# Fitting a nanobody to a DUF2283 protein, swap by swap

A phenylalanine sits on one strand of this target's binding site, in a neighborhood of leucines, isoleucines and methionines bordered by charged loops. The target is a DUF2283 domain-containing protein from the Parcubacteria group, and the binder is a nanobody. Every structure and binding verdict here was predicted by computer, and none was measured.

The target sequence: MKRKFLKISYEPEADVLRIEMRRGKLYDTIELGNFIIHLDKNLKPLYMEILKAKDFLLKTNQSVLRQIKEPVAVL

The starting nanobody: QVQLQESGGGLVQAGGSLRLSCVASGRISSDNISVWFRQAPGKERKFVAAIFGDEIGYAESVKGRFTISRDNAKNTVHLQMNSLKPEDTAVYYCHSFDSLRSDSYWGKGTQVTVSS

The two are predicted to dock like this:
């Protein structure tokens, strides 16, 4: 199985969900509504931040969790 | 393993329109982050537009003029470019990121030239 482990964390004071896909040096960012995607110099995503995370999770009926269900993530 | 091919570029007068397409040879799900970048001569590659699920984002310089969309049945992402300006002249690259596999795919680019 070639799926990679995703690291998930939540910052309660900012209400931000963070999903780390890879480690690396930050070069640029993309904003997609409440999603902020951080990129390396080759424009490959490093991690994603989801703003207003409580609202997002209520609306999406766990779709984010399905994308990262395998393996079990640290919350 | 996924190959992306851009099309729809060309020469157009200022104020005109073009529609770019990016066709994938492998499966691209709604879980992929699809992004258009552009690179003007002598400049770094810059973000233009992105689509991820139902979320869409645009660079400020193209908001209101460009529209990104996805046709899942055809495995294709489009960039509709209206009210084109000479500063939109660039090579436009299609990029797809598979968030589950941390895999990134690029097209070879399509030239867009906007004459004044």
């Amino acid at each position: 199985m070639k799926r990679k482990f995703l690291k998930i964390s939540y910052e309660p004071e900012a209400d931000v969900l963070r999903i780390e896909m890879r480690r690396g040096k930050l070069y640029d960012t993309i904003e997609l509504g409440n999603f902020i995607i951080h990129l390396d110099k080759n424009l490959k995503p490093l991690y994603m931040e989801i703003l207003k995370a409580k609202d997002f999770l209520l609306k999406t009926n766990q779709s984010v969790l399905r994308q990262i269900k395998e393996p079990v993530a640290v919350l | 393993q996924v190959q992306l091919q851009e099309s729809g570029g060309g020469l157009v007068q200022a104020g005109g329109s073009l529609r770019l397409s990016c066709v994938a040879s492998g499966r691209i799900s709604s879980d992929n982050i699809s992004v258009w970048f552009r690179q003007a001569p002598g400049k770094e590659r810059k973000f233009v537009a992105a689509i991820f699920g139902d979320e869409i984002g645009y660079a400020e310089s193209v908001k209101g003029r460009f529209t990104i969309s996805r046709d899942n049945a055809k495995n294709t992402v489009h960039l509709q470019m209206n009210s084109l300006k000479p500063e939109d002249t660039a090579v436009y690259y299609c990029h797809s990121f598979d968030s589950l596999r941390s895999d990134s795919y690029w097209g070879k680019g399509t030239q867009v030239t906007v004459s004044s």

Residues are numbered sequentially along each chain, without an antibody numbering scheme. Swaps always belong to the binder. Each candidate was built on and compared with the reference, the leading design at that point. The first reference was the starting nanobody, which the model could not place reliably on the target.

## 1. G53F

G53F, in CDR2, ranked higher and became the reference. The complex now had a credible arrangement, with the new ring against F56 on a target helix. Glycine has no side chain to bury, so the phenylalanine probably supplied a missing hydrophobic anchor.

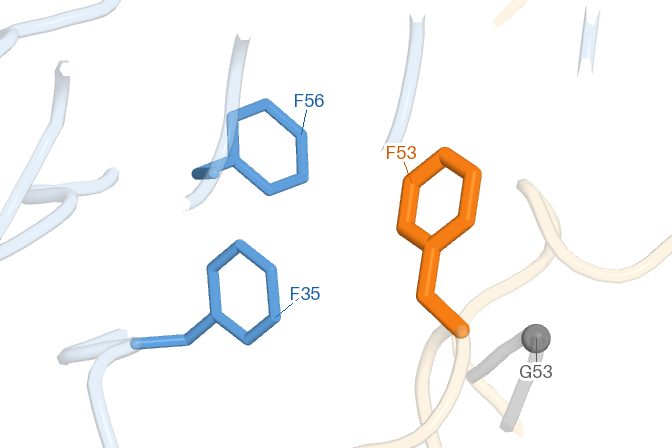
G53F beside target F35 and F56, with the old side chain in gray, the new one in orange and target residues in blue. Dashes in these pictures mark polar contacts in a single prediction; the text follows the consensus of the predictions, so the two can differ.

## 2. I51V, G57S and S104N

Combining I51V and G57S in CDR2 with S104N in CDR3 was computed to be unfavorable. Position 51 still only grazed target L32, and position 104 still touched target K44. S57 gained a hydrogen bond to the backbone of target E31 and leaned on L32, while the binder moved on the target. These contacts do not explain the decline.

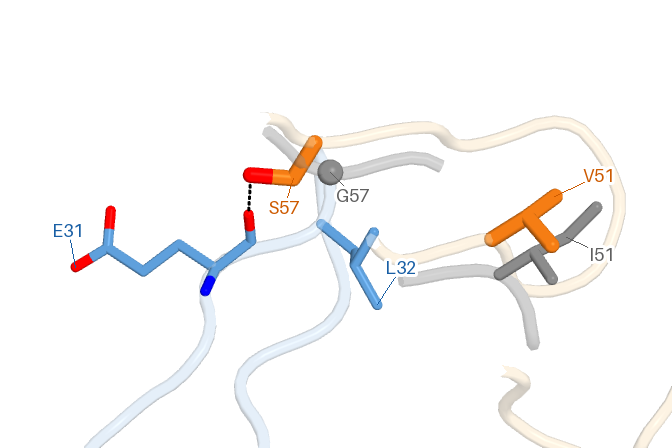
G57S and I51V near target E31 and L32.

## 3. E55H

With E55H in CDR2, the nanobody was less likely to bind, by the model. The glutamate had lain against target L32 and F35, whereas the histidine version had no dependable placement. A rigid ring may fit here less easily than a flexible chain with a polar tip.

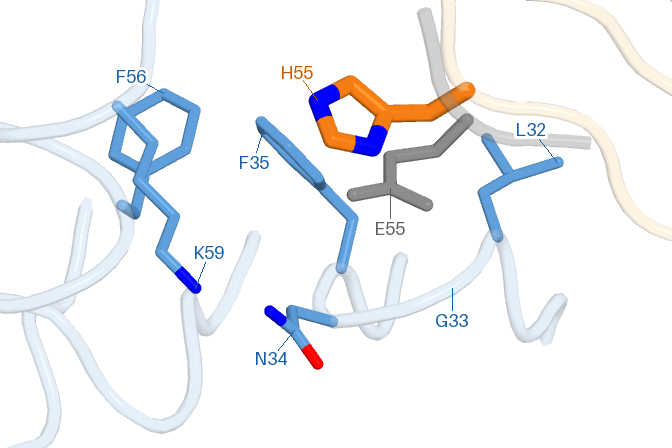
E55H with target L32, G33, N34, F35, F56 and K59.

## 4. F52V, L100T and D103W

F52V in CDR2, together with L100T and D103W in CDR3, ranked far lower. The model could no longer settle on a complex. Binder F52 had nestled among target L32, F35 and M48, while L100 and D103 had only brushed the target. Shrinking F52 is the natural suspect, though the swap was not isolated.

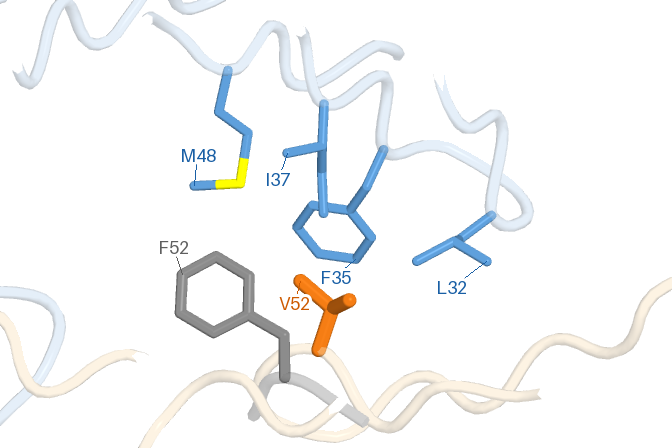
F52V among target L32, F35, I37 and M48.

## 5. H95Y and L100F

The CDR3 pair H95Y and L100F was predicted to bind more tightly and was carried forward. H95 had hardly reached target L43, but the longer tyrosine hydrogen-bonded to its backbone and rested on target P45. Position 100 exchanged a faint touch on target K4 for contact with Q67. Either improved contact could have helped.

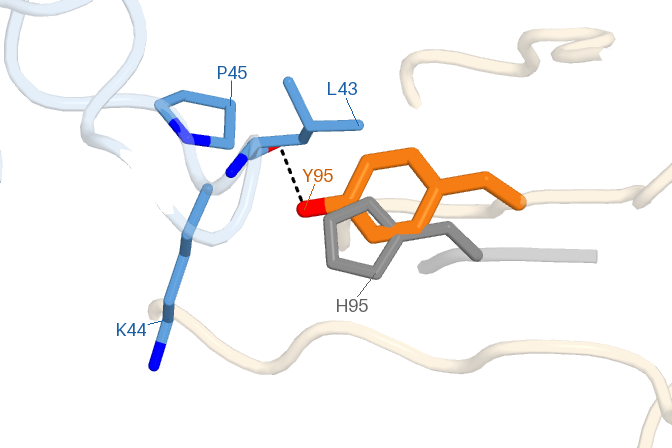
H95Y beside target L43, K44 and P45.

## 6. F52N

On its own, F52N was computed to be strongly unfavorable. The ring's contacts with target L32, F35 and M48 gave way to an uncertain placement of the whole binder. A small polar amide is a poor substitute on such a greasy patch, suggesting that position 52 needs hydrophobic bulk.

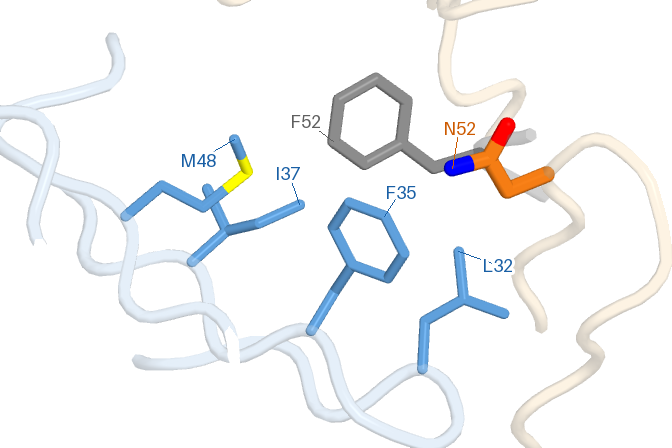
F52N facing target L32, F35, I37 and M48.

## 7. F97L and S102G

The candidate carrying F97L and S102G in CDR3 ranked much lower. Leucine kept the ring's contacts with target M21 and P45 but lost K44, and the backbone hydrogen bond from position 102 to K44 vanished. Binder F53 also left target F35. A new salt bridge between binder D103 and target K4 did not compensate, perhaps because glycine loosened the loop.

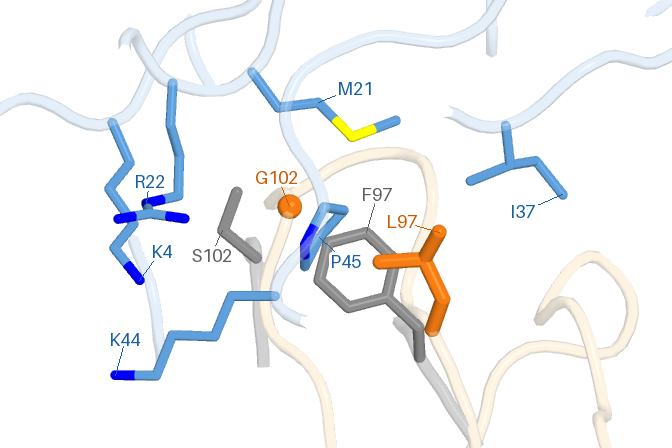
F97L and S102G with target K4, M21, R22, K44 and P45.

## 8. E55Q and D103V

E55Q with D103V left predicted binding essentially unchanged, so the reference stayed. Glutamine still lay along target L32 and F35, gave up G33, and hydrogen-bonded to the backbone of N34, a residue the glutamate had also bonded to. Position 103 had no consistent partner before or after. The negative charge at 55 appeared dispensable.

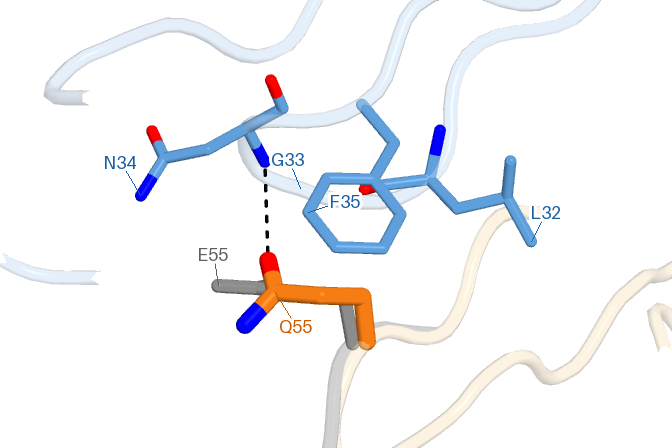
E55Q alongside target L32, G33, N34 and F35.

## 9. E55Y and F97Y

Two tyrosines, E55Y and F97Y, gave a design predicted to bind more weakly. Y55 reached target F56 but lost G33 and the hydrogen bond to N34, and Y97 lost target M21. Binder F53 moved off target F35 and F56 toward V64. The ring at 55 may have crowded out its neighbor, though either swap could be responsible.

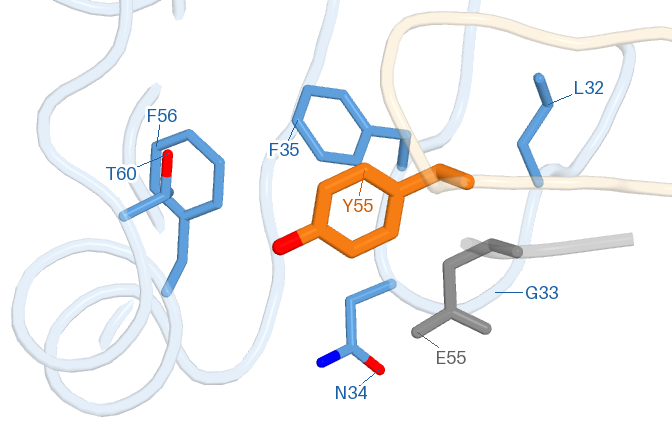
E55Y near target L32, G33, N34, F35 and F56.

## 10. I33V, F97I and S99A

I33V in CDR1, with F97I and S99A in CDR3, was computed to be favorable and made the new reference. V33 kept the contact with target I37. I97 retained only target P45, while A99 settled against M21, which serine had merely skimmed.

Elsewhere, binder V35 met target I30, binder F100 met target I19, and binder F53 traded target F35 for V64. The smaller side chains may collectively have let the hydrophobic surfaces sit closer.

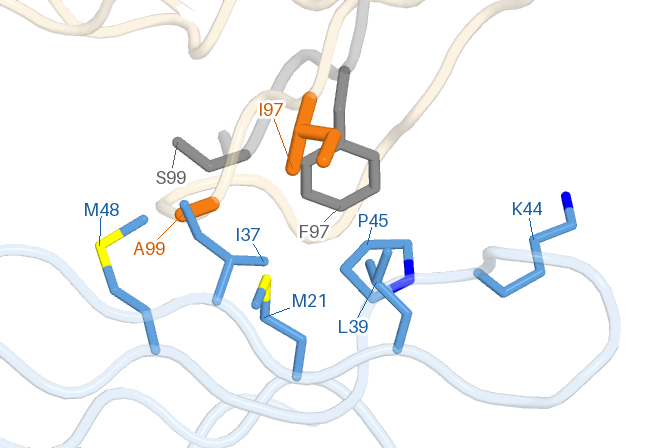
F97I and S99A with target M21, I37, K44, P45 and M48.

## 11. E55L and F100Q

By the model, E55L plus F100Q made binding far less likely. L55 exchanged target G33 for F56. Q100 hydrogen-bonded to target Q67 but abandoned I19 and I68, which the phenylalanine had covered. Binder F52 also lost target L32 and M48. The new polar bond probably could not repay so much lost hydrophobic contact.

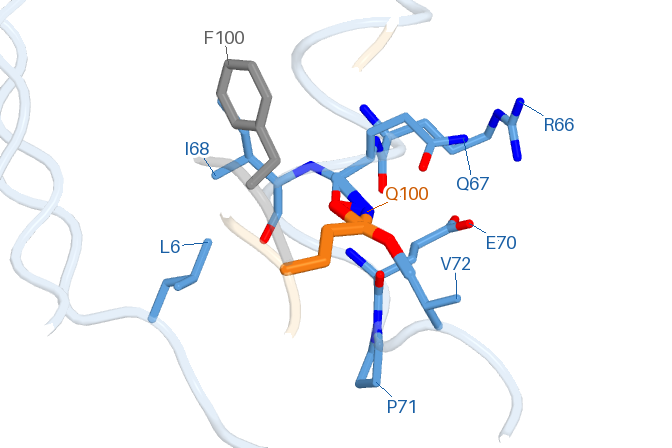
F100Q near target R66, Q67 and I68.

## 12. I97Y

The single swap I97Y ranked far below the reference. Tyrosine kept target P45 and added M21, but binder A99 lost M21, binder V35 lost target I30, and binder S102 lost its hydrogen bond to the backbone of target F5. Despite new contacts elsewhere, the larger side chain seems to have disturbed its neighbors' fit.

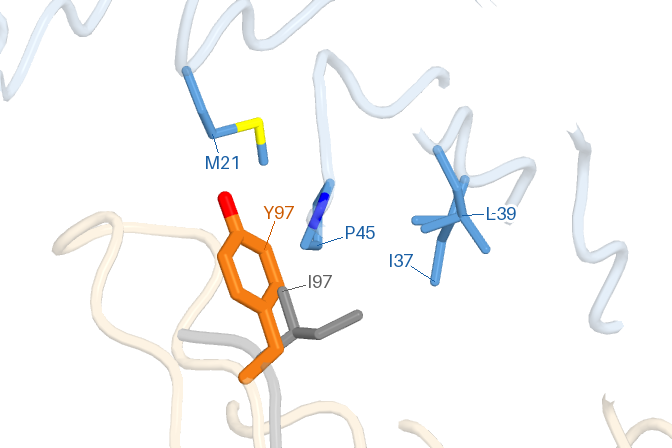
I97Y among target M21, I37, L39 and P45.

## 13. F53L, Y95H and R101G

Together, F53L, Y95H and R101G were predicted to bind much more weakly. Where F53 had pressed against target F56 and V64, leucine only brushed F35 and F56. H95 lacked the tyrosine's hydrogen bond to the backbone of target L43, and position 101 made only faint contact either way. Weakening both aromatic anchors is a plausible cause.

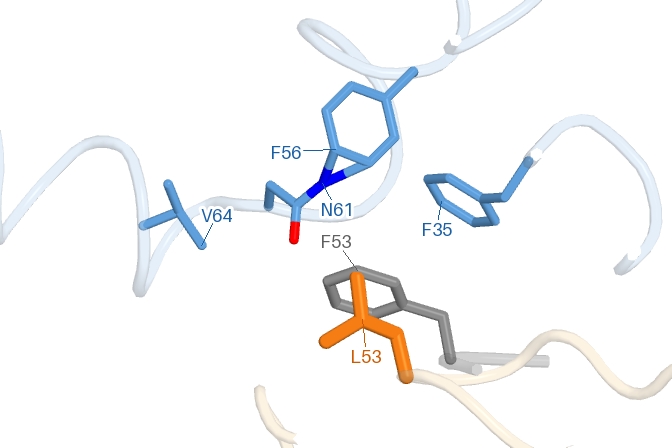
F53L near target F35, F56, N61 and V64.

## 14. S104G

S104G alone was computed to be unfavorable. Serine had rested against target P45, and glycine found no lasting partner. Binder A99 slipped off target M21, and binder S102 lost its bond to the backbone of target F5. A side chain at 104 may help steady this end of CDR3.

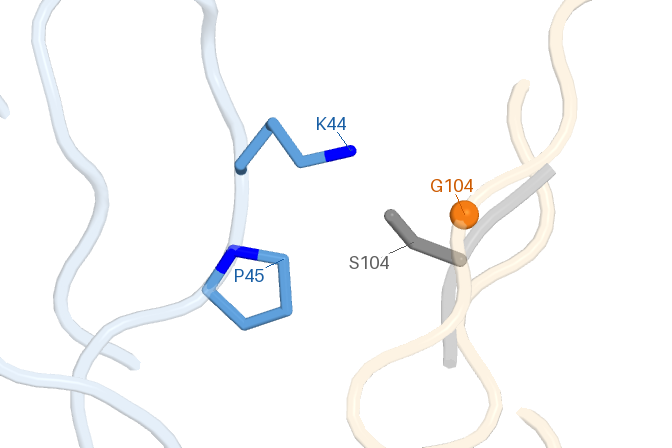
S104G beside target K44 and P45.

## 15. F52W, F100V and S102D

The trio F52W, F100V and S102D ranked lower. Tryptophan kept target F35 and M48 but traded L32 for I37, and valine lost the hold that F100 had on target I19 and I68. D102 formed salt bridges with target K4 and R22, while binder D103 lost its own to K4. The new charge pairs apparently did not offset the losses.

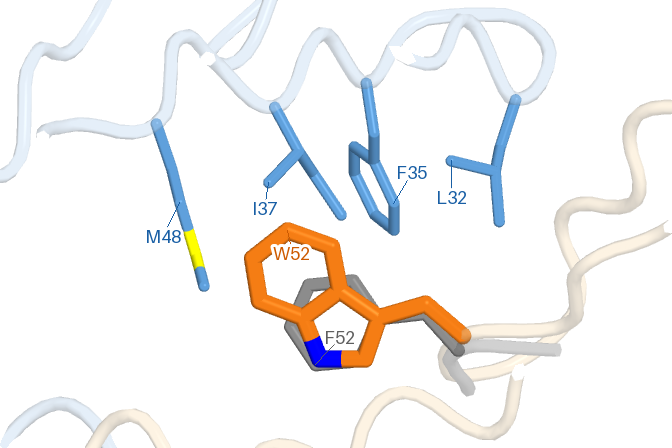
F52W among target L32, F35, I37 and M48.

## 16. D103S and S104E

With D103S and S104E, the nanobody was more likely to bind, by the model, and this candidate became the reference. Position 103 gave up its salt bridge to target K4, and binder S102 its bond to the backbone of target F5. E104 kept the contact with target P45 and formed salt bridges with R22 and K44. Moving the negative charge along by one residue probably matched these basic loops better.

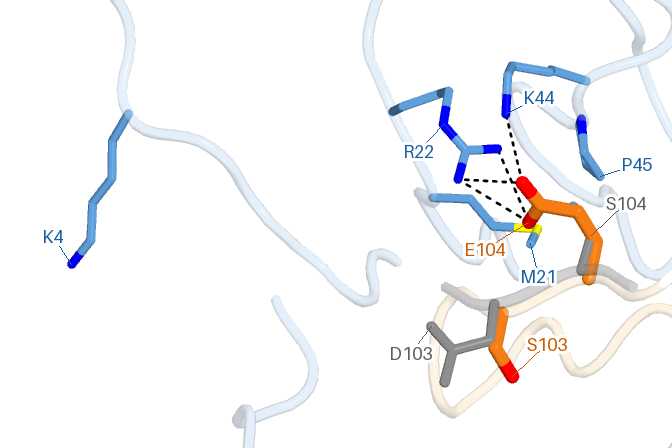
S104E and D103S with target K4, M21, R22, K44 and P45.

## 17. F52L and E55Q

F52L with E55Q ranked about level, and neither swap was kept. L52 held target F35 but lost L32 and M48. Q55 left L32 and hydrogen-bonded to the backbone of target N34, while binder F53 regained target F35. In this setting, leucine seemed to provide enough hydrophobic bulk at 52.

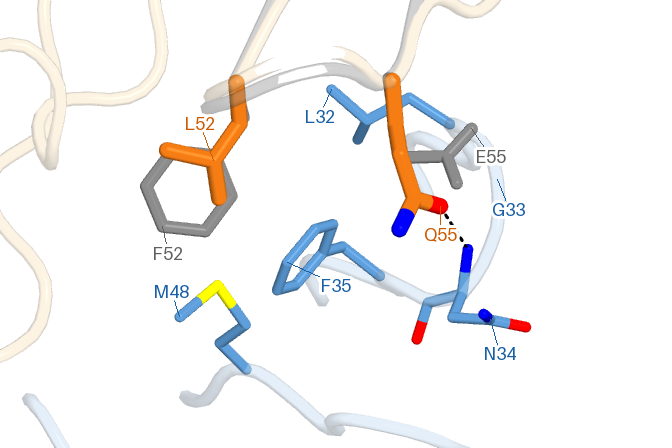
E55Q and F52L near target L32, G33, N34, F35 and M48.

## What this target wants

Candidate 16 was the best design overall. It ranked far above the start and had a confidently predicted interface, carrying I33V, G53F, H95Y, F97I, S99A, L100F, D103S and S104E.

The final sequence: QVQLQESGGGLVQAGGSLRLSCVASGRISSDNVSVWFRQAPGKERKFVAAIFFDEIGYAESVKGRFTISRDNAKNTVHLQMNSLKPEDTAVYYCYSIDAFRSSEYWGKGTQVTVSS

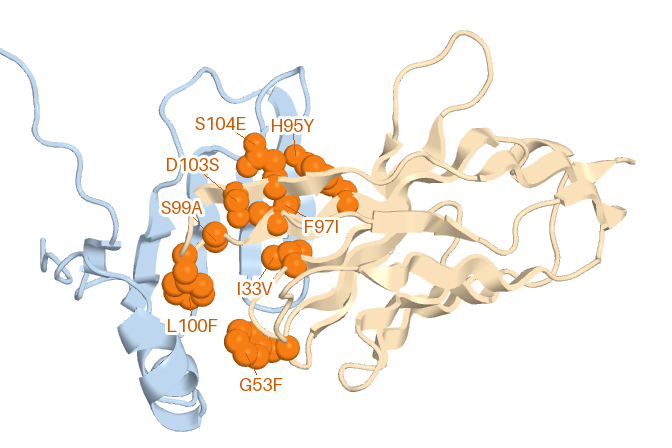
The final complex, with the target in pale blue, the binder in pale orange and side chains that differ from the start as orange spheres.

In CDR2, the predictions favor a sizable hydrophobic side chain at 52, ideally covering target L32, F35 and M48, and phenylalanine at 53 against target F56. Position 55 suits a flexible polar residue such as glutamate or glutamine. Nearby, binder V33 meets target I37, and binder V35, F37 and F47 gather around target I30.

In CDR3, they favor tyrosine at 95 to reach the backbone of target L43, compact I97 and A99 against target M21, and phenylalanine at 100 against target I19, V64 and I68. Glutamate at 104 complements target R22 and K44. These choices arrived in combinations, so their individual contributions remain uncertain.

The clearest swaps to avoid, each unfavorable alone in the model, are asparagine at 52, histidine at 55, tyrosine at 97 and glycine at 104. More broadly, added hydrogen bonds and salt bridges did not rescue candidates that gave up the hydrophobic contacts of F100.